# Reading an antibody interface on DedD

The surface covered here belongs to the cell division protein DedD from Bacillales, possibly a single domain of it. An antibody Fv sits over its N-terminus, its C-terminal helix and neighbouring loops and strands. Nothing has been tested at the bench: all structures and effects on binding are model predictions.

Target sequence: MITERDMQFINEAEQVAVHATCDLLHVGCVIVKDGAIISSGWNATIPEYKPCSEAGHIMSEDGRCMRQIHAETNAVLNVSNKDDLKGAIAYVTLEPCDNCTKILNQSGISKVIFKNRFKNPFNTYFIKPMEWICLEDLESRFD

Starting Fv: VH: DVQLQESGPSLVKPSQTLSLTCSVTGDSISSFAGSWIRKFPGNRLEYMGFVNVAGSTEYNPSLKSRISITRDTSKNQYYLDLNSVTTEDTATYYCANSEFDYWGQGTLVTVSA VL: DIVLTQSPATLSVTPGNSVSLSCRASQSISKFLHWYQQKSHESPRLLIKYVSISESGIPSRFSGSGSGTDFTLSINSVETEDFGMYFCQQSVEEPFTFGGGTKLEIK

Predicted structure:
């Protein structure tokens, strides 16, 4: 069951998403352990590389900008103690791609809650054992 | 198809530990958080707690000193231990998933001398 | 803990008529309110989640409304299979709590 605390942490993920450096897509992620945010991240170019607004987008065949380190990967990299990731919950504004799903799984994340779906045909192979909850299915029915 | 089924003793003496098993078929509990709920005589439902896929637990504070929820992923089972029972623990015990859309059939446990 | 008060405790209805079941919370629970049906000798069945979202396979005659502290489950044109107990449950915060139930019975 999604709680009010879960919705508050999704709102925190939306707040950090405003720092994203790609003007095509703003994604935010917060990682929570024992009721506290232990890390956050947003999609951004590698530090010291030019942002998409200066260098332009590198577009994949499926329409994604390839300059960006994804919010989920940055959140995992930004944690102070990697042991705290075990059993933690990731809150993401957009459905993780297959590569980020593998990273979240390997890090020991137990649950991923995300706001909006993004078509990821391969990530279903890498979700287990993590719980995988999409809020879009709930929010679209609130109207 | 995910199915849950409770098993254990139907009669427990006061001061003993009530121990129940929830057996799951149709999916692995390594990706499936489990909950325990009980229904008292008179139709009052009480959420008892859960264990998530990482093995972390959350308990109803009213039970926190007496309750233990564990699991064995190799057996695909959840367990409930409730210590120091009294006649007020007489209830039908259900296991369910964390979304409460899958429930076991329930098992009645009577606490009586 | 958040207290959910269901009313009436018992509701007698002739099949074909419509009814409304009330659930009131002791404090605001926003839209974190869910409805369950329990027939005799069966387990609880989730009907409606987050006030108004129907579970898969739930008949369209069931609908939910409300927010904050005052919530309603409506059953349009009650069928004989609908008789049983109805419970509300909050998930705004732990511990999750249930209402005392409404018994829907044939008049």
């Amino acid at each position: 069951m999604i709680t009010e605390r879960d919705m508050q942490f999704i709102n925190e993920a939306e707040q950090v998403a405003v720092h994203a450096t790609c003007d095509l897509l703003h994604v935010g992620c917060v990682i929570v352990k024992d009721g506290a945010i232990i890390s956050s991240g947003w999609n951004a170019t590698i530090p010291e590389y030019k942002p998409c607004s200066e260098a332009g987008h590198i577009m994949s065949e499926d329409g994604r900008c390839m300059r960006q380190i994804h919010a989920e990967t940055n959140a995992v990299l930004n944690v102070s103690n990697k042991d705290d990731l075990k059993g933690a919950i990731a809150y993401v504004t957009l459905e993780p791609c297959d590569n980020c799903t593998k990273i979240l799984n390997q890090s020991g994340i137990s649950k991923v809650i995300f706001k909006n779906r993004f078509k990821n045909p391969f990530n279903t192979y890498f979700i287990k054992p993590m719980e995988w909850i999409c809020l879009e299915d709930l929010e679209s029915r609130f109207d | 198809d995910v199915q849950l089924q409770e098993s254990g003793p139907s009669l427990v003496k006061p001061s003993q530990t009530l121990s129940l098993t929830c057996s799951v078929t149709g999916d692995s509990i390594s990706s499936f958080a489990g909950s325990w709920i009980r229904k008292f005589p008179g139709n009052r439902l009480e959420y008892m707690g859960f264990v998530n896929v990482a093995g972390s637990t959350e308990y109803n504070p009213s039970l926190k000193s007496r309750i233990s929820i564990t699991r064995d992923t190799s057996k695909n089972q959840y367990y409930l231990d409730l210590n120091s029972v009294t006649t007020e623990d007489t209830a039908t015990y259900y296991c369910a998933n964390s979304e409460f859309d899958y429930w076991g059939q329930g098992t009645l446990v009577t606490v009586s001398a | 803990d958040i207290v959910l008060t269901q009313s009436p405790a018992t509701l007698s209805v002739t099949p074909g008529n419509s009814v409304s079941l009330s659930c009131r919370a002791s404090q605001s629970i926003s839209k974190f309110l869910h409805w369950y049906q329990q027939k005799s000798h069966e387990s609880p069945r989730l009907l409606i989640k987050y006030v108004s979202i129907s579970e898969s396979g739930i008949p369209s005659r069931f609908s939910g409304s409300g927010s904050g502290t005052d919530f309603t489950l409506s059953i349009n044109s009650v069928e004989t299979e609908d008789f049983g107990m109805y419970f509300c449950q909050q998930s705004v915060e732990e511990p999750f709590t249930f209402g005392g139930g409404t018994k829907l019975e044939i008049k």

Heavy-chain and light-chain residues carry H: and L:, and unprefixed residues are DedD's. Numbering is sequential along each chain. Initially, both chains surround Met1. The light chain also covers Ile2, Thr3, Glu4, Met7, Leu138, Arg141 and Phe142, while the heavy chain reaches Ser110, Lys128, Pro129 and Glu131. Each mutant is built on and compared with the baseline, the best design so far.

## L:Ile53 to Pro

L:Ile53, in CDR-L2, rests against Leu138 and Arg141 on the C-terminal helix. With proline, the modelled interaction is essentially unchanged, and the baseline stays. Proline only grazes Arg141, but L:Lys31 and L:Lys49 gain hydrogen bonds to that residue and L:Leu46 meets Met1, perhaps compensating.

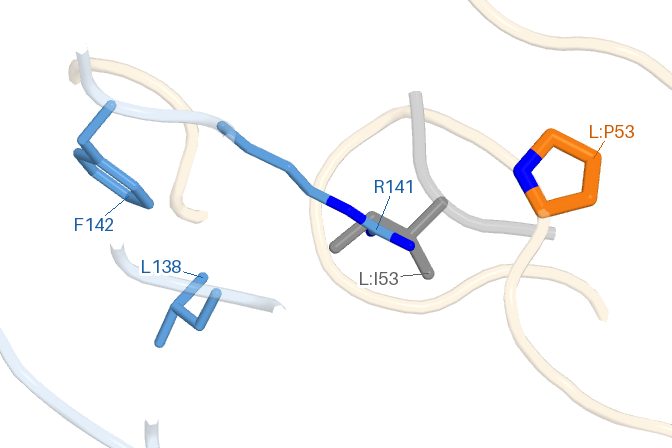
L:Ile53 to Pro beside Leu138, Arg141 and Phe142, with the old side chain gray, the new one orange and target residues blue. Dashes in these pictures mark polar contacts in a single prediction; the description keeps to bonds found in a majority of the models.

## H:Ala33 to Ser

H:Ala33, in CDR-H1, makes only glancing contact with Glu131. The serine mutant is level with the baseline by the score and is not kept. Its hydroxyl hydrogen-bonds to Glu131, but may simply replace a bond that the glutamate could make with water.

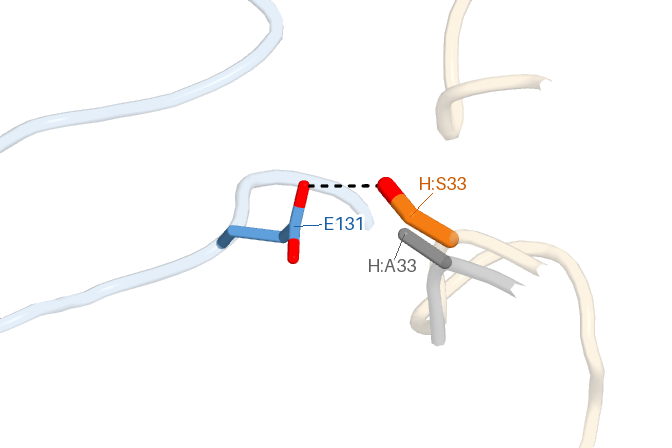
H:Ala33 to Ser next to Glu131.

## H:Ser30 to Trp

Also in CDR-H1, H:Ser30 just brushes Pro129. Tryptophan makes the modelled interaction stronger, and this mutant becomes the baseline. The indole lies against Lys128 and Pro129. Covering these loop residues may help at this stage, although contacts alone cannot establish the cause.

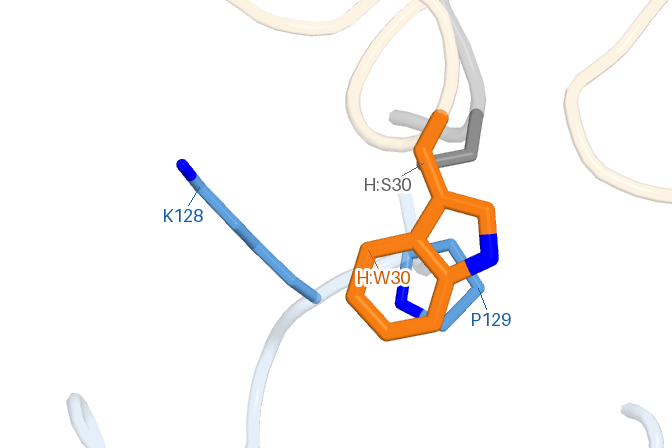
H:Ser30 to Trp beside Lys128 and Pro129.

## L:Ile53 to Met

Methionine now replaces the isoleucine touching Leu138 and Arg141. The score hardly moves, so isoleucine remains. Methionine keeps both contacts; together with the proline result, this suggests a position tolerant of different nonpolar shapes.

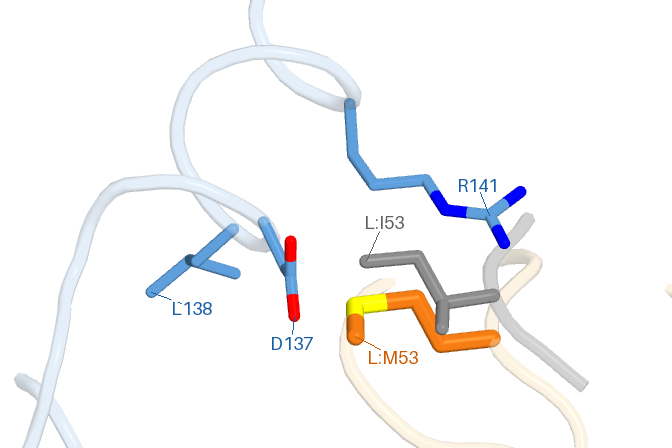
L:Ile53 to Met near Asp137, Leu138 and Arg141.

## H:Ser56 to Asp

H:Ser56, in CDR-H2, has no lasting contact with DedD. The aspartate mutant is superior by the score and is carried forward. Its carboxylate forms a salt bridge with Lys33, probably adding an attraction without sacrificing an existing contact.

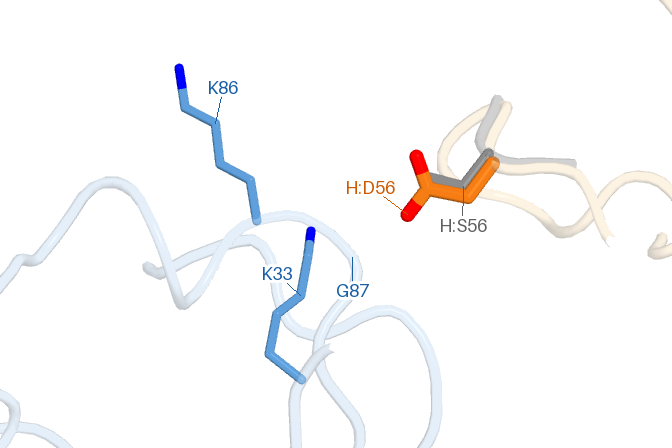
H:Ser56 to Asp with Lys33, Lys86 and Gly87.

## H:Glu99 to Tyr

H:Glu99, in CDR-H3, hydrogen-bonds to the backbone of Met1. With tyrosine, the modelled interaction gets much weaker, and glutamate is retained. No reliable binding pose emerges. A carboxylate suits the normally positive N-terminus, whereas a bulky neutral ring may disrupt that arrangement.

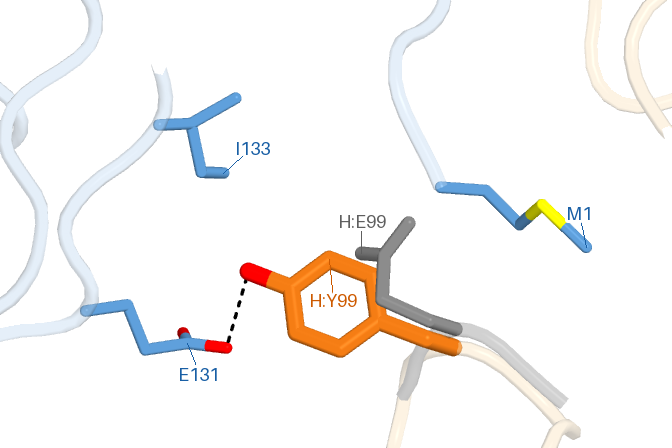
The site of H:Glu99 to Tyr, with Met1, Glu131 and Ile133.

## H:Ser31 to Ala, L:Ile53 to Leu and L:Val92 to Lys

H:Ser31 touches Lys128 and Pro129, and L:Ile53 touches Leu138 and Arg141. L:Val92, in CDR-L3, lies against Glu4 and shares a backbone hydrogen bond with it. Together the mutations make the modelled interaction stronger, and all three enter the baseline.

Alanine keeps only the Pro129 contact, and leucine keeps both helix contacts. Lysine preserves valine's interactions and adds a salt bridge to Glu4. That charge pair is a plausible contributor, but no mutant separates the three effects.

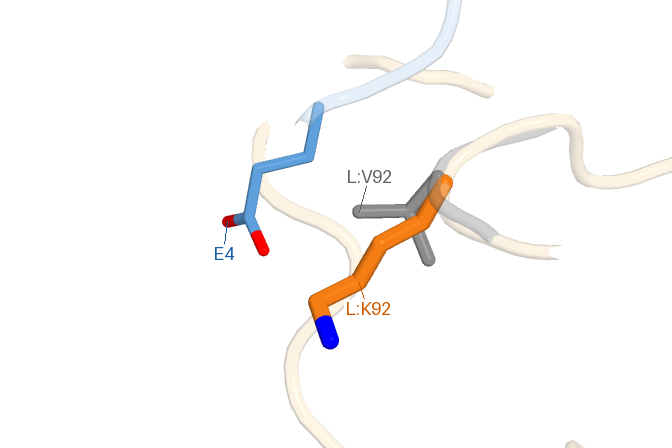
L:Val92 to Lys beside Glu4.

## L:Tyr50 to Arg

L:Tyr50, in CDR-L2, hydrogen-bonds to the Ile2 backbone and nestles against Ile2, Leu138 and Phe142. Arginine is inferior by the score and is dropped. It touches only Leu138, while L:Lys31 and L:Ser52 lose hydrogen bonds to Arg141 and L:Phe32 loses Phe142. A flexible, charged side chain seems a poor substitute for a ring spanning this hydrophobic patch.

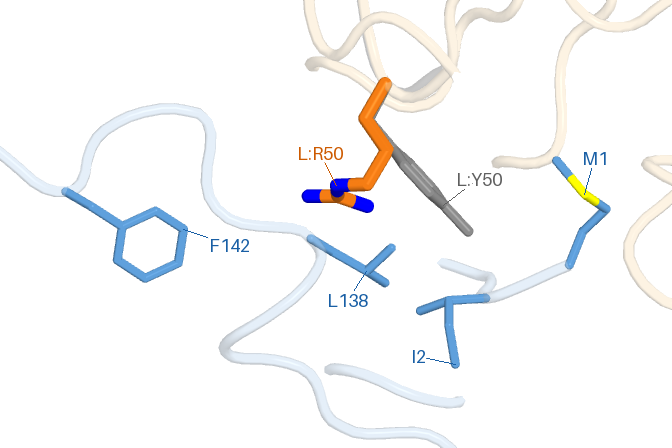
L:Tyr50 to Arg among Met1, Ile2, Leu138 and Phe142.

## L:Phe32 to Lys

L:Phe32, in CDR-L1, contacts Ile2, Thr3, Glu4, Met7 and Phe142. The modelled interaction becomes far weaker with lysine, so phenylalanine stays. The model cannot place this mutant with confidence. Any attraction to Glu4 is presumably outweighed by losing a broad nonpolar face.

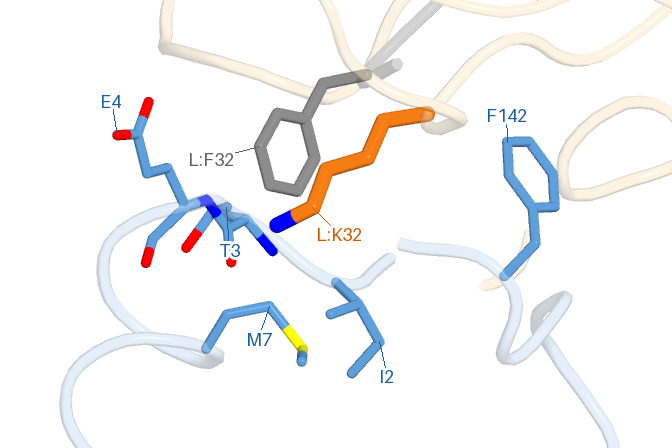
The site of L:Phe32 to Lys, with Ile2, Thr3, Glu4, Met7 and Phe142.

## H:Asn52 to Asp, L:Phe32 to Leu and L:Ser91 to Gln

H:Asn52, in CDR-H2, skims Gly87 and Ser110, while L:Phe32 links the N-terminal segment to Phe142. L:Ser91, in CDR-L3, touches Met1 and hydrogen-bonds to the Ile2 backbone. This combination is greatly inferior by the score and is discarded. Its pose is uncertain. Leucine may cover too little, or glutamine may crowd Met1, but blame cannot be assigned to any one mutation.

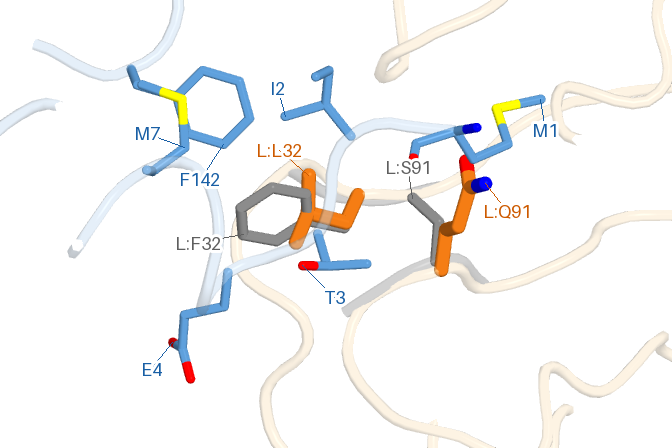
L:Phe32 to Leu and L:Ser91 to Gln, superimposed on the baseline pose near Met1, Ile2, Met7 and Phe142.

## L:Phe32 to Tyr, L:Ser52 to Phe and L:Ser91 to Val

L:Phe32 and L:Ser91 both meet the N-terminal segment, and L:Ser52, in CDR-L2, hydrogen-bonds to Arg141. The three mutations leave the modelled interaction much weaker, and none is kept. Again there is no trustworthy pose. Tyrosine preserves the ring but adds a polar group, and both serines lose their hydroxyls; any of these changes could matter.

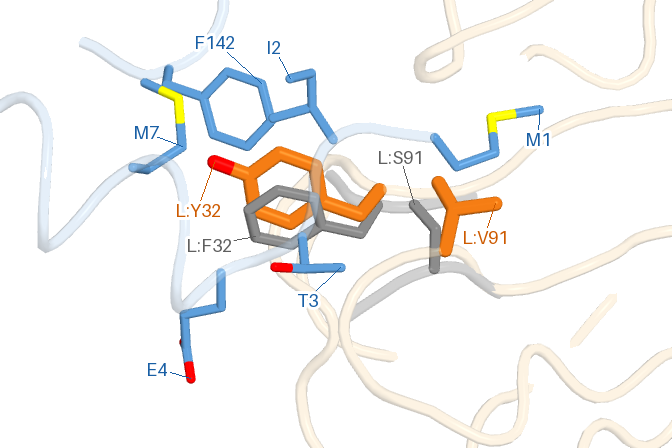
L:Phe32 to Tyr and L:Ser91 to Val, superimposed on the baseline pose near Met1, Ile2, Met7 and Phe142.

## L:Phe96 to Trp

L:Phe96, in CDR-L3, presses against Met1 and Thr3. By the score, tryptophan is far inferior, and the baseline stands. It touches the same residues, so the contacts do not explain the drop. The larger ring may strain a snug fit.

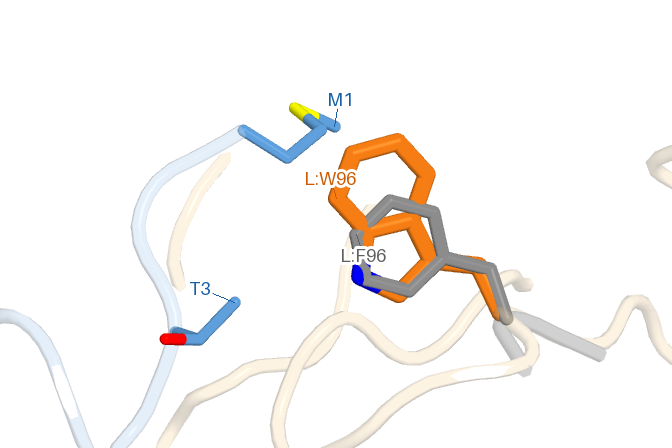
L:Phe96 to Trp against Met1 and Thr3.

## H:Trp30 to Asp

In the current baseline, H:Trp30 lies against Lys128. Aspartate leaves the modelled interaction about the same, and tryptophan is retained. The new side chain has no persistent target contact. The ring therefore appears dispensable in this background, and its packing may not fully explain the earlier gain.

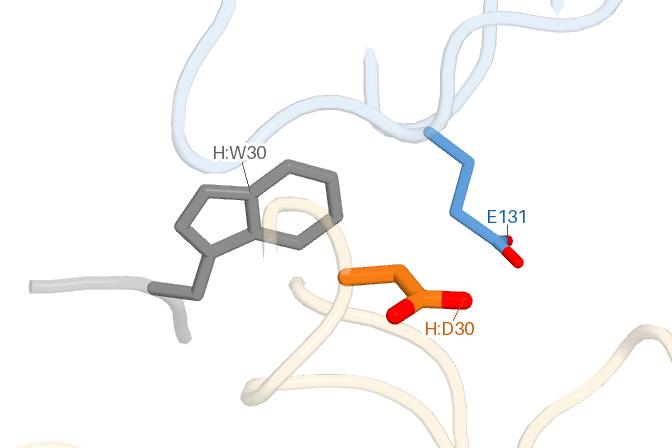
H:Trp30 to Asp with Glu131, the baseline binder superimposed on the mutant's pose.

## H:Ser98 to Lys

H:Ser98, in CDR-H3, shares a backbone hydrogen bond with Met1 and also hydrogen-bonds to Glu131. With lysine the modelled interaction gets weaker, so serine stays. The backbone bond survives, but the Glu131 bond disappears and the new charge lies near Lys111, suggesting repulsion. Elsewhere, H:Val53 gains contact with Pro129 and L:Leu53 loses Leu138.

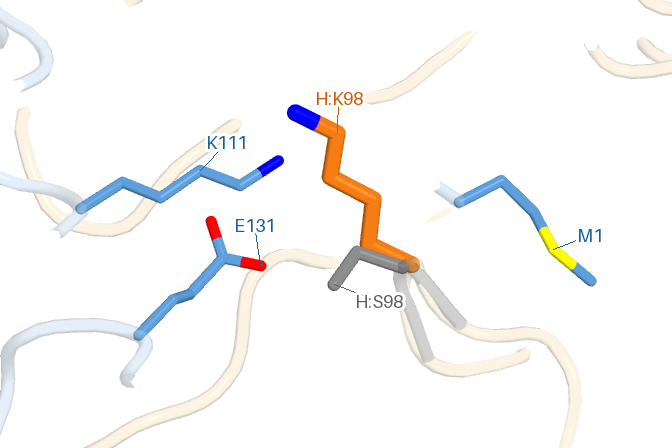
H:Ser98 to Lys with Met1, Lys111 and Glu131.

## L:Phe96 to Leu

Here the ring against Met1 and Thr3 gives way to a smaller aliphatic side chain. The mutant is inferior by the score and is set aside. Leucine holds neither contact steadily. Since tryptophan also fares poorly, size and shape seem to matter beyond hydrophobicity alone.

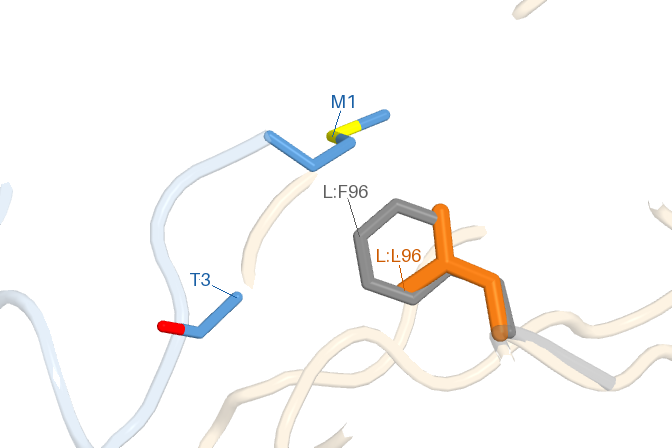
L:Phe96 to Leu near Met1 and Thr3.

## H:Asn52 to Ile

H:Asn52 only lightly touches Gly87 and Ser110. Isoleucine yields a weaker modelled interaction and is not adopted. It settles against Gly87, but H:Val53 shifts from Ser110 to Pro129 and H:Trp30 loses Lys128. The branched side chain may gain its contact by displacing its neighbours.

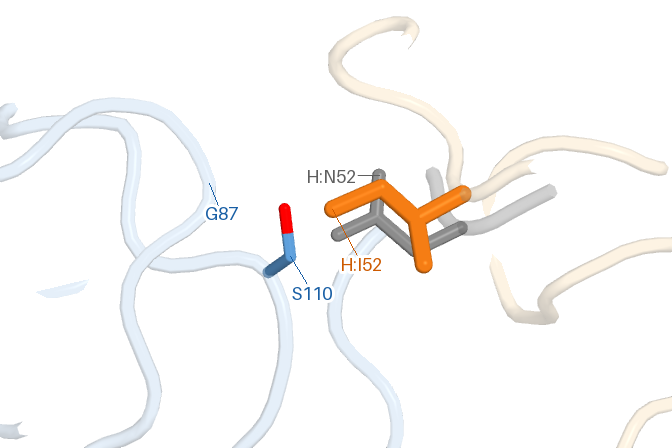
H:Asn52 to Ile beside Gly87 and Ser110.

## H:Asp56 to Glu, L:Tyr50 to Arg and L:Leu53 to Ile

H:Asp56 pairs with Lys33, L:Tyr50 spans Ile2, Leu138 and Phe142, and L:Leu53 touches Leu138 and Arg141. The modelled interaction gets far weaker, and the baseline is unchanged.

Glutamate keeps the salt bridge, arginine touches only Leu138, and isoleucine meets Leu138 and Glu139. L:Lys49 gains Leu138, but L:Lys31 loses its Arg141 bond, and both it and L:Phe32 lose Phe142. Arginine probably contributes, being unfavorable alone, though the larger drop cannot be apportioned.

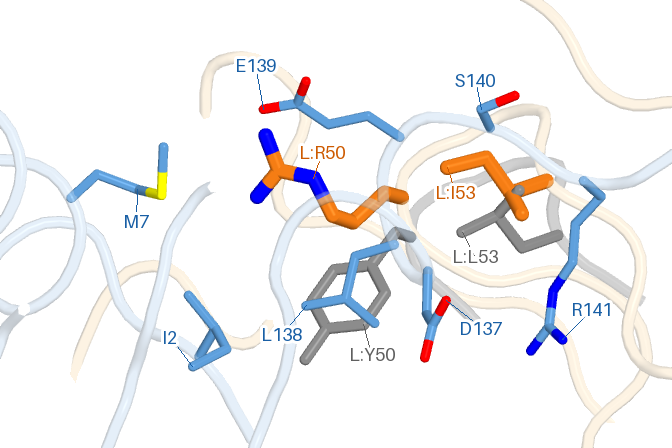
L:Tyr50 to Arg and L:Leu53 to Ile near Ile2, Met7, Leu138, Glu139 and Arg141.

## The resulting Fv

The best design carries H:Trp30, H:Ala31, H:Asp56, L:Leu53 and L:Lys92. It is far superior to the starting Fv by the score, and its predicted interface is moderately confident.

Final Fv: VH: DVQLQESGPSLVKPSQTLSLTCSVTGDSIWAFAGSWIRKFPGNRLEYMGFVNVAGDTEYNPSLKSRISITRDTSKNQYYLDLNSVTTEDTATYYCANSEFDYWGQGTLVTVSA VL: DIVLTQSPATLSVTPGNSVSLSCRASQSISKFLHWYQQKSHESPRLLIKYVSLSESGIPSRFSGSGSGTDFTLSINSVETEDFGMYFCQQSKEEPFTFGGGTKLEIK

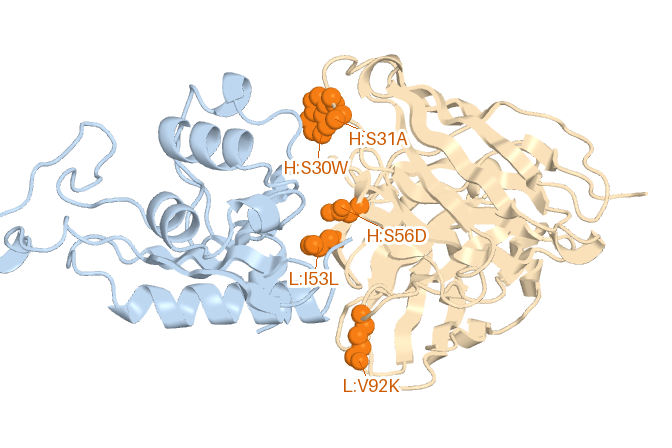
The complete complex, with DedD pale blue, the Fv pale orange and side chains that differ from the start as orange spheres.

## What this surface asks of a binder

The predictions favor a close fit around DedD's N-terminus. That means phenylalanine at L:96 against Met1 and Thr3, glutamate at H:99 bonding to the Met1 backbone, and a small polar serine at H:98 reaching Glu131. Serine at L:91 bonds to the Ile2 backbone, although it is never varied alone. The aromatic rings of L:Phe32 and L:Tyr50 join this segment to the hydrophobic face of the C-terminal helix.

Around that core, the model favors an acidic H:56 opposite Lys33 and accommodates lysine at L:92 opposite Glu4, whose separate benefit is unknown. L:53 accepts several nonpolar residues, and H:30 either tryptophan or aspartate.

The predictions argue against positive side chains at L:32, L:50 or H:98, tyrosine at H:99, isoleucine at H:52, and either enlarging or shrinking L:Phe96. They favor adding complementary contacts at the rim while preserving the fit around Met1.